Designing a nanobody against a Paenibacillus cupin

A phenylalanine sits in a loop of our target, a cupin domain-containing protein from Paenibacillus. Around it lie a helix that mixes greasy and charged side chains and a short, hydrophobic strand. Together they form the site we are looking at.

Here is the target: MTSHQTVPNERIVILNRYAEREWITVFPGEDVSIRVKGEDVNGEYTFLDLVEGPGKGTFIHYHEESDEIIHIIEGVAHIHLNGKEFDAVAGDIIVIPRGVAHGFINLTDSRLCMSIMYTPSGLENMFSDVIGKSKEEVVELVTTKYKTFIVGPLNNN

And here is the starting nanobody: QVQLQESGGGLVQAGSSLRLACAATGSSVSDFVMGWYRQAPGKQRGMVAIIISDDTTVYADSVKGRFTISRDNAKNTVYLQMNSLKPEDTATYYCHALDLNVDGWSFLGSVYWGQGTQVTVSS

Here is the predicted structure of the unmutated complex.
């Protein structure tokens, strides 16, 4: 590189049409659609939609580097957050600062649809990266590349 | 049933070093994602260092370059070498073992915590 060059600093208008969402299946019963890629917004945030079938959810975990904002679109999420449990329903927003342990599960027999923002971006890539990986690879990948730390199982007792 | 016993904590001056040890019984440390977490009064428990199979390591940004996690499979023990200690490192340090048994985002394995060892760093 023989000269210093200023990269144009631009912000673009993004329209991601709900009806034109592209879905990938991450695991059986769990689909994701990337609505705003971090690369399109200078790494500042990302938006994705997540669909959880009955009985699907997450372990108790936290993200070291990103805040997570969940907006419930359809269905009911059983939420574990910072040692508390509650149900979140359509219209509810949950703000989860980085470092705060959380998890959720769909305990109903209907689908759960959520919109999730991460800020800063990066975690949107985790969903595609884990496809086809072994159990060991999933744990290693989320821990090392995505600094997402599994604390324990979702406690149903 | 795995049991974890931490040792090596204490009261030290800023700039000092300490080495924590976590001895495991009931299963091999090589079967788990092993780690050290810490909790100061009024704060949430947070990751300090993690060691994965094949000795890949992950560190919290606040300890990078100062702390080193290592594993000795023959002694079934995980260590945390803590150098250049700061008052902000004052906390109870917990050993953590995470089973690799997941199904999607569901964790089907077991999680084990030690009882903790206190580290206090005075200025």
């Amino acid at each position: 590189m023989t000269s210093h060059q200023t990269v144009p600093n631009e912000r673009i208008v993004i329209l991601n049409r709900y009806a034109e969402r592209e879905w990938i299946t991450v695991f059986p019963g769990e689909d994701v659609s990337i609505r705003v890629k971090g690369e399109d917004v200078n790494g500042e945030y990302t938006f994705l939609d997540l669909v959880e079938g009955p009985g699907k959810g997450t372990f108790i975990h936290y993200h070291e580097e990103s805040d997570e904002i969940i907006h419930i679109i359809e269905g009911v999420a059983h939420i574990h957050l910072n040692g508390k449990e509650f149900d979140a329903v359509a219209g509810d927003i949950i703000v989860i600062p980085r470092g705060v342990a959380h998890g959720f599960i769909n305990l109903t027999d209907s689908r759960l649809c959520m919109s999730i923002m991460y800020t800063p971006s990066g975690l949107e890539n985790m969903f595609s990266d884990v496809i086809g990986k072994s159990k060991e690879e999933v744990v290693e990948l989320v821990t090392t590349k995505y600094k997402t730390f599994i604390v324990g199982p979702l406690n149903n007792n | 049933q795995v049991q974890l016993q931490e040792s090596g904590g204490g009261l030290v001056q800023a700039g000092s070093s300490l080495r924590l040890a976590c001895a495991a019984t009931g299963s091999s440390v090589s079967d788990f994602v092993m780690g050290w977490y810490r909790q100061a009064p009024g704060k949430q428990r947070g990751m300090v260092a993690i060691i994965i199979s094949d000795d890949t390591t992950v560190y919290a940004d606040s300890v990078k370059g100062r702390f080193t996690i290592s594993r000795d499979n023959a002694k079934n023990t995980v260590y945390l070498q803590m150098n250049s200690l700061k008052p902000e490192d004052t906390a109870t340090y917990y050993c953590h073992a995470l089973d690799l048994n997941v199904d999607g985002w569901s964790f089907l394995g077991s999680v084990y915590w030690g009882q903790g060892t206190q580290v206090t760093v005075s200025s």

All the structures are models, so read every effect on binding as a prediction, with nothing measured. Numbering runs sequentially along each chain, without an antibody scheme.

At the start, the binder's CDR3 lays W105 and F107 against that phenylalanine, target F59. CDR2 meets the helix around target E140 and T143, while framework M47 rests on target F149. Each variant is built on the best design so far and compared with it.

With L98->Y introduced in CDR3, the predicted affinity holds steady. Leucine rests against I150 on the target's strand, and tyrosine does the same. The larger ring finds no new partner, so we keep leucine.

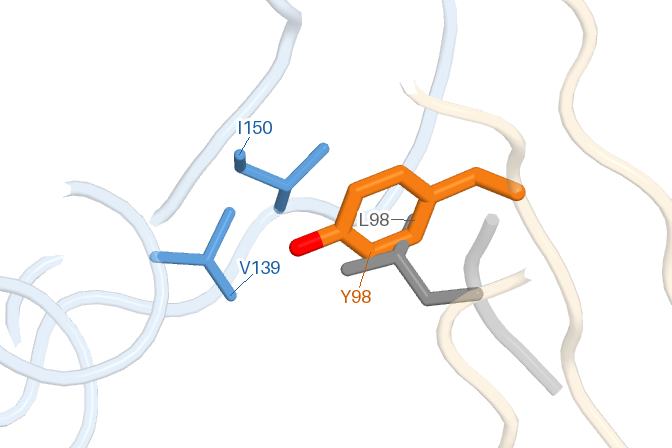
L98->Y beside target V139 and I150, with the old side chain gray, the new one orange and target residues blue. The close-ups each come from a single predicted structure, whose polar contacts are dashed; the description keeps to bonds found in a majority of the models.

Applied to the starting design, L98->V disfavors binding in the model. Valine only grazes target I150, the binder shifts, and its W105 loses target F59 and M126. Position 98 probably needs more reach than this short, branched side chain offers.

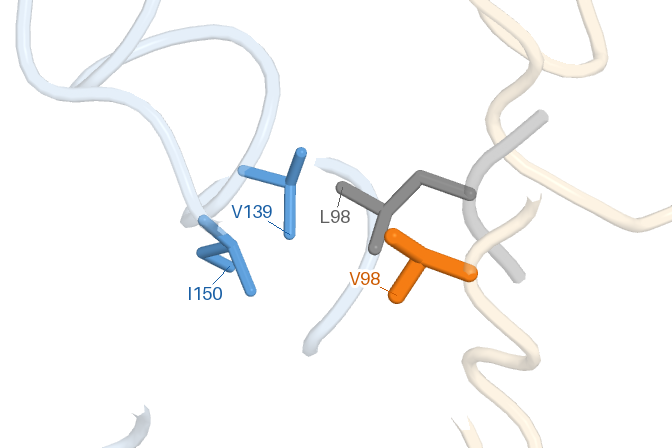
L98->V with target V139 and I150.

Next come N101->G and W105->L in CDR3, and the computed verdict is detrimental. Position 101 brushes target K135 either way. Tryptophan, however, lies among target F27, F59, M126 and F127 and hydrogen-bonds to E30, whereas leucine, in a shifted pose, merely skims target K56. Losing the ring is the likely cost, though the two changes come together.

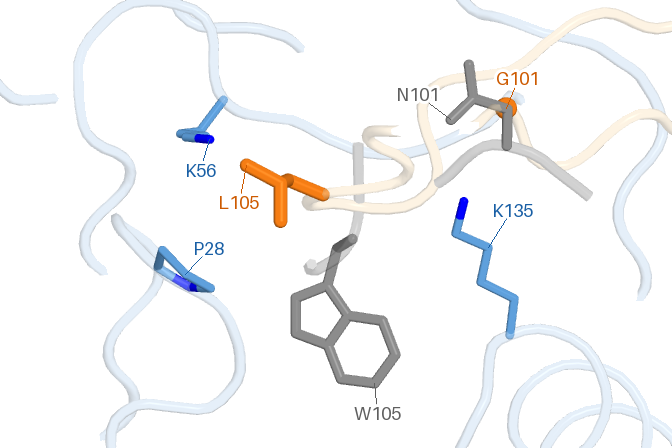
W105->L and N101->G near target P28, K56 and K135, with the old binder laid onto the new pose.

With H96->K and V111->S in CDR3, the predicted affinity falls sharply. Beforehand, histidine lies lightly against target I150 and V151, and valine covers V151, G152 and P153. Afterward, the model cannot place the binder reliably. A charge and a hydroxyl may both suit this greasy strand poorly, but we cannot apportion the blame.

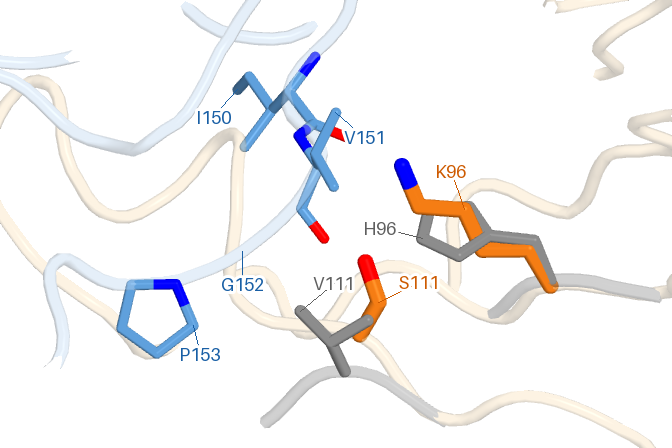
V111->S and H96->K by target I150, V151, G152 and P153, with the variant laid onto the earlier pose.

Applied together in CDR3, G104->R and S106->T are predicted to disfavor binding. Threonine gains a contact with target K56 that serine lacks, while arginine, like glycine, makes only glancing contacts. The pose moves, and binder W105 loses its hydrogen bond to target E30. Perhaps the extra bulk displaces the loop, or arginine sits badly near target K135.

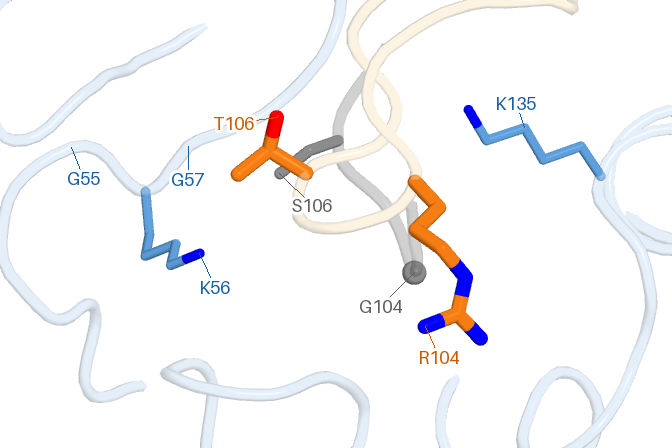
G104->R and S106->T near target G55, K56, G57 and K135, with the old binder laid onto the new pose.

For T56->K in CDR2 with L108->K in CDR3, the computed verdict is beneficial. Threonine hardly reaches target E140, but lysine lies along it and forms a salt bridge. Position 108 goes from no lasting contact to brushing target G55 and F59. As the pose shifts, binder D54 stops crowding the like charge of E140, and binder H96 gains a hydrogen bond to the backbone of target I150, although W105 loses its bond to target E30. Better charge pairing is a plausible explanation, with neither lysine tested alone. We carry both forward.

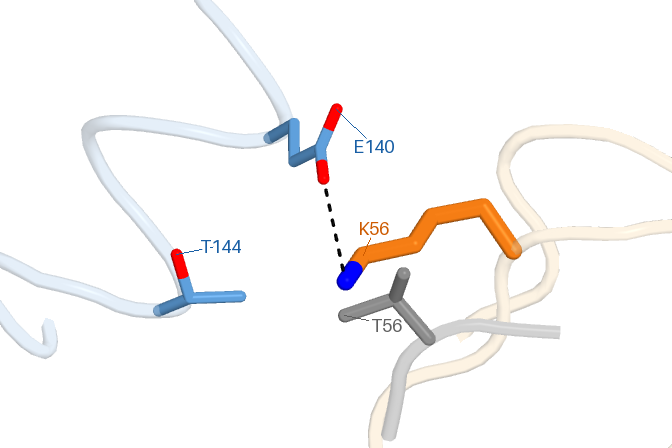
T56->K with target E140 and T144.

With L100->V and K108->L in CDR3, the expected affinity falls. Leucine 100 contacts target K135 and E136 and makes a backbone hydrogen bond to K135. Valine keeps K135 and picks up V139, but gives up E136 and that bond. Restoring leucine at 108 removes the light touch on the target's loop. Either loss could matter, so both residues stay as they were.

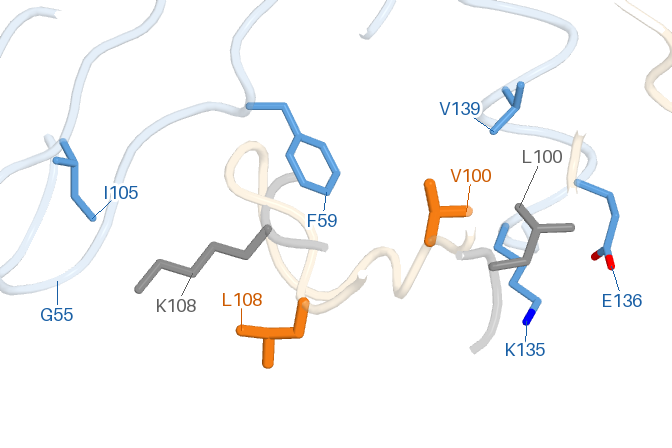
L100->V and K108->L with target G55, F59, K135, E136 and V139.

Applied to the best design so far, F107->G in CDR3 favors binding in the model. The phenylalanine sits against target F27, F59 and V138, while glycine only skims T58, F59, P153 and N155. Binder I50 gains target T143, but the contacts alone hardly explain an improvement. Glycine may let the loop settle with less strain. We keep it.

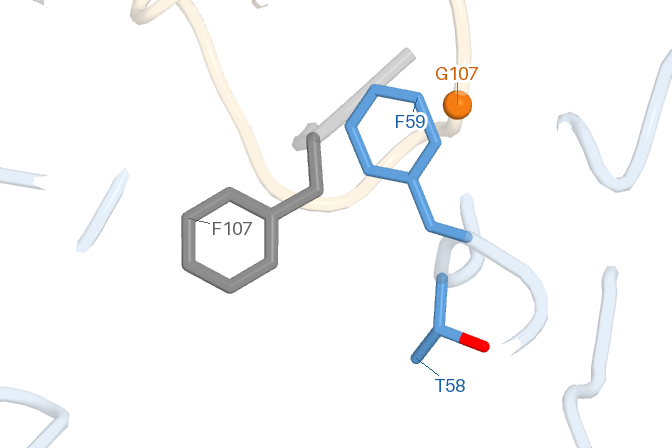
F107->G by target T58 and F59, with the old binder laid onto the new pose.

For I52->G in CDR2, the computed verdict is strongly detrimental. Isoleucine lies across E136, V139 and E140 on the target's helix, and glycine holds none of them. Binder V33 loses target V139 too. This is a single change, so we can reasonably infer that covering the valine and the glutamates' carbon stems matters a great deal.

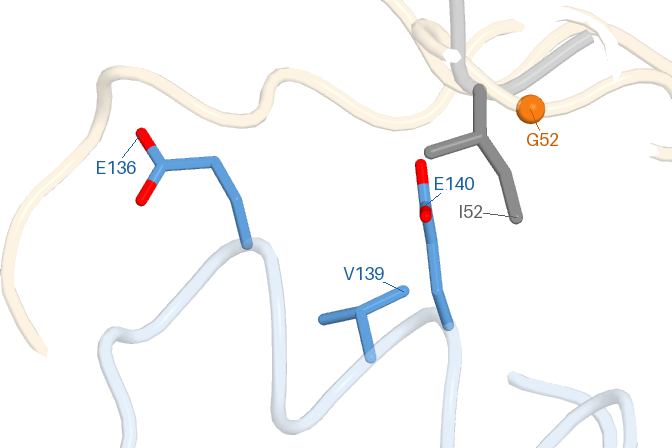
I52->G with target E136, V139 and E140.

With D31->E in CDR1 and H96->R in CDR3, the predicted affinity drops steeply. Position 31 has no lasting contact in either form. Arginine keeps histidine's hydrogen bond to the backbone of target I150, and binder Y37 adds another, so the contacts do not explain the drop. Still, both variants with a long, positive residue at 96 fare very badly, each with a second change aboard.

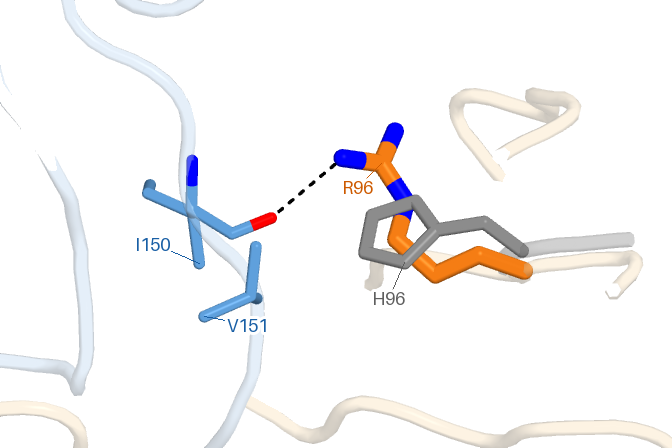
H96->R with target I150 and V151.

Applied as a pair in CDR3, L98->F and G107->P are binding-neutral in the model. Phenylalanine keeps leucine's contact with target I150 and adds V139. Proline trades glycine's faint contacts for firmer ones with target I105 and L154, while binder Q44 loses a hydrogen bond to target N82. The added contacts bring no net gain, and we keep neither change.

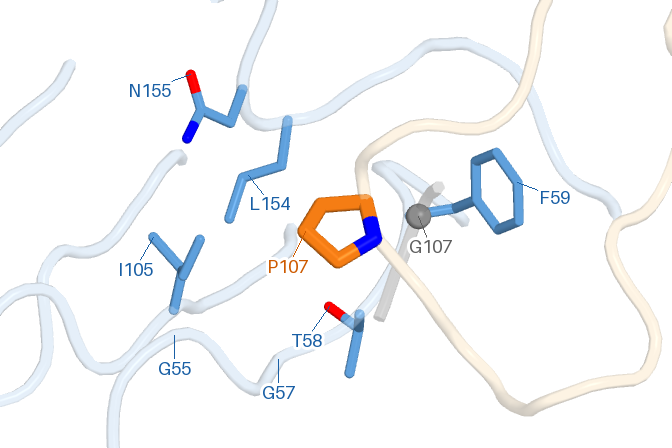
G107->P among target T58, F59, I105, L154 and N155.

For N101->G with W105->Y in CDR3, the computed verdict is beneficial. By now tryptophan rests only on target F27, and tyrosine reaches both F27 and M126. Asparagine has no lasting contact, whereas glycine makes a backbone hydrogen bond to target K135. The gain comes despite binder K108 nearing the like charge of target K56. Recall that the same glycine fared worse alongside leucine at 105. That suggests a ring matters here, though the surrounding design has also changed. Both changes go forward.

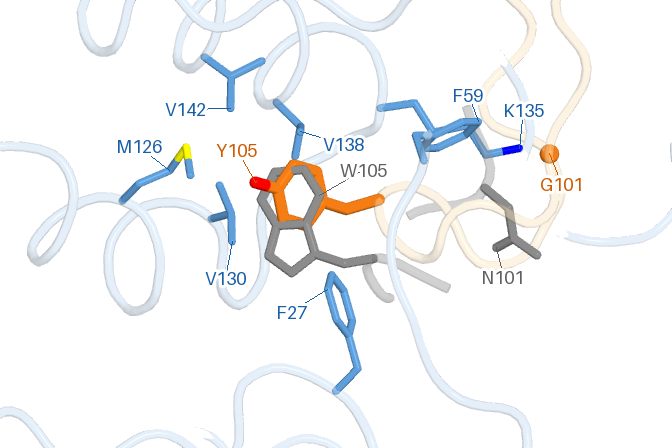
W105->Y and N101->G with target F27, F59, M126 and K135.

With D99->K in CDR3, the predicted affinity is essentially unchanged. Aspartate just grazes target F59, and lysine makes no lasting contact. Binder Y105 slips off target M126 and binder V111 off target V151, at no evident cost. Charge here seems to matter little, and aspartate stays.

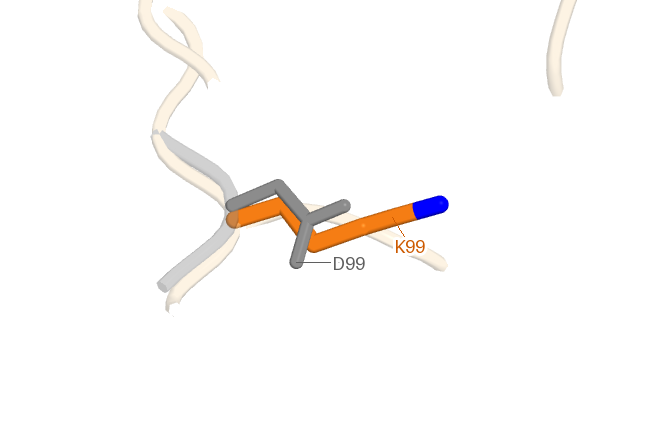
D99->K, with no target residue close enough to draw.

Applied to the best design so far, D55->R in CDR2 together with D99->K is predicted to be binding-neutral. Neither new side chain holds on to the target, and binder Y105 again leaves target M126. Positive charge without a partner apparently buys nothing, so we keep neither.

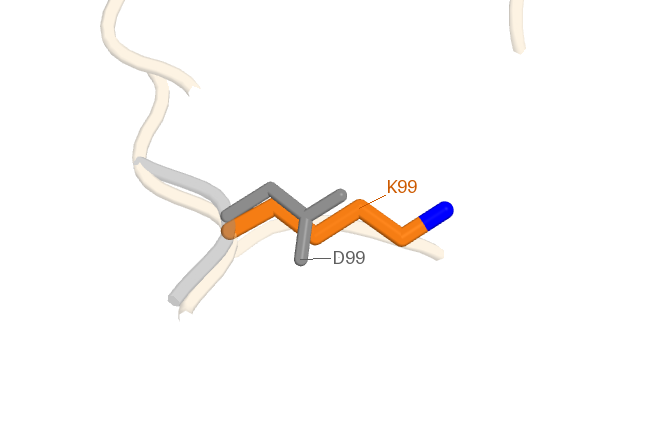
D99->K in the variant with D55->R, with no target residue close enough to draw.

For S28->T and V33->F in CDR1, the computed verdict is inconsequential. Position 28 stays clear of the target. Phenylalanine extends valine's contact with target V139 to K135 and E136. There is evidently room for a ring, but covering these charged neighbors seems to add little, and the design stays as it is.

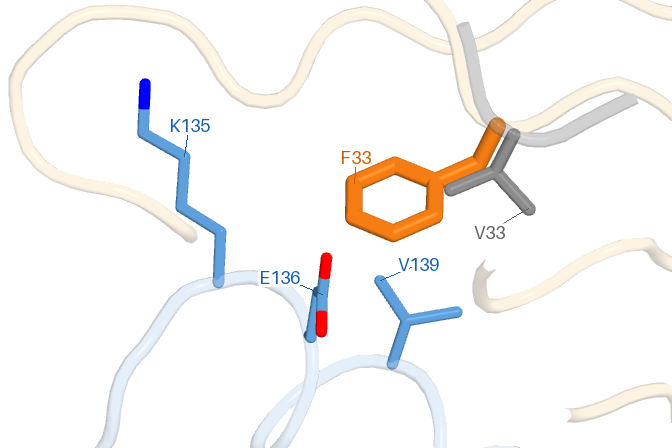
V33->F with target K135, E136 and V139.

With L100->A and G101->Q in CDR3, the expected affinity falls a long way. Leucine spans target F59, K135 and V139, while alanine scarcely reaches K135 and E136. Glutamine preserves the backbone hydrogen bond to K135, but binder I52 loses target E136 and V139. Lost hydrophobic cover is the likelier cause, in keeping with the earlier valine at 100, although neither shortening is tested alone.

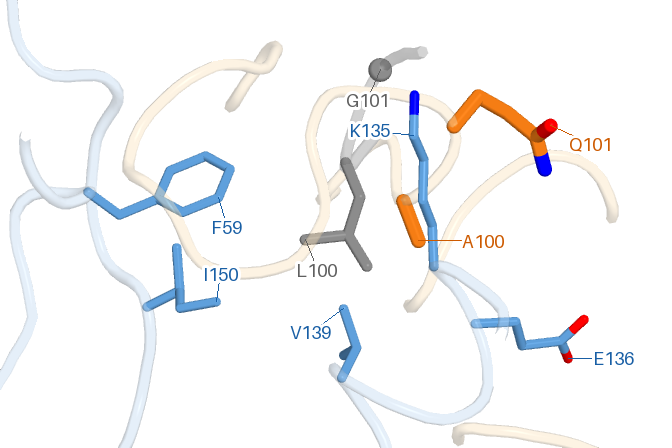
L100->A and G101->Q with target F59, K135, E136, V139 and I150.

Applied together, I52->H in CDR2 and S110->T in CDR3 strongly disfavor binding in the model. Position 110 has no lasting contact before or after. Histidine keeps target V139 and E140 but loses E136. Binder V33 also leaves V139, and binder D54 again approaches the like charge of E140. Taken with the glycine result, this suggests that a polar ring is a poor substitute for isoleucine.

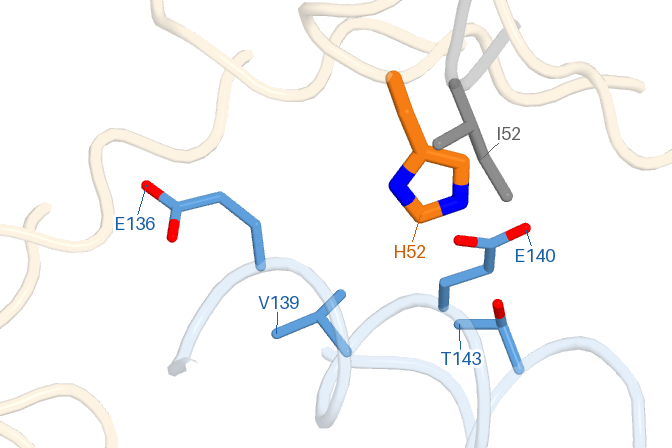
I52->H with target E136, V139, E140 and T143.

The best design overall therefore carries T56->K, N101->G, W105->Y, F107->G and L108->K. It is predicted to bind far better than the start, and its interface is modeled with confidence.

Here is its sequence: QVQLQESGGGLVQAGSSLRLACAATGSSVSDFVMGWYRQAPGKQRGMVAIIISDDKTVYADSVKGRFTISRDNAKNTVYLQMNSLKPEDTATYYCHALDLGVDGYSGKGSVYWGQGTQVTVSS

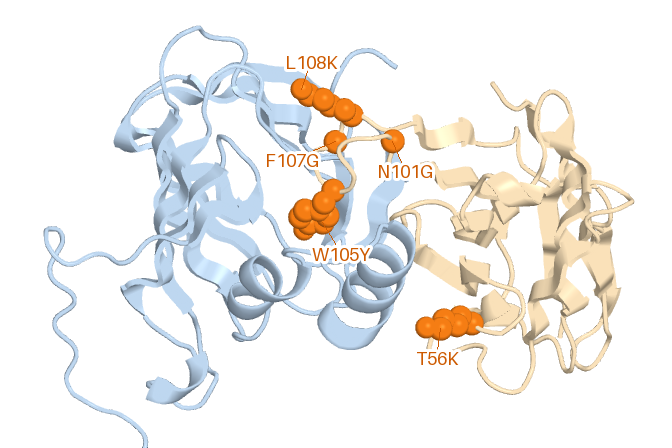
The final complex, with the target pale blue, the binder pale orange and side chains that differ from the start as orange spheres.

So what does this target want? The predictions favor hydrophobic cover on its helix around V139, supplied by binder I52 and L100 with V33 alongside. They favor designs with a lysine at binder 56 to pair with target E140, and a backbone hydrogen bond from binder 101 to target K135. On the target's strand, the favored design sets M47 and I50 against F149, H96 against the backbone of I150, leucine at 98 against its side chain, and V111 over V151 to P153. A ring at 98 does about as well. Near target F27 and M126, the predictions favor an aromatic residue at binder 105, with something small at 107.

They argue against shortening binder 52, 98 or 100. More tentatively, since these come from paired changes, they also argue against histidine at 52, long positive residues at 96, serine at 111, leucine at 105 and extra bulk at 104 and 106. Charges with no partner on the target bring no predicted gain.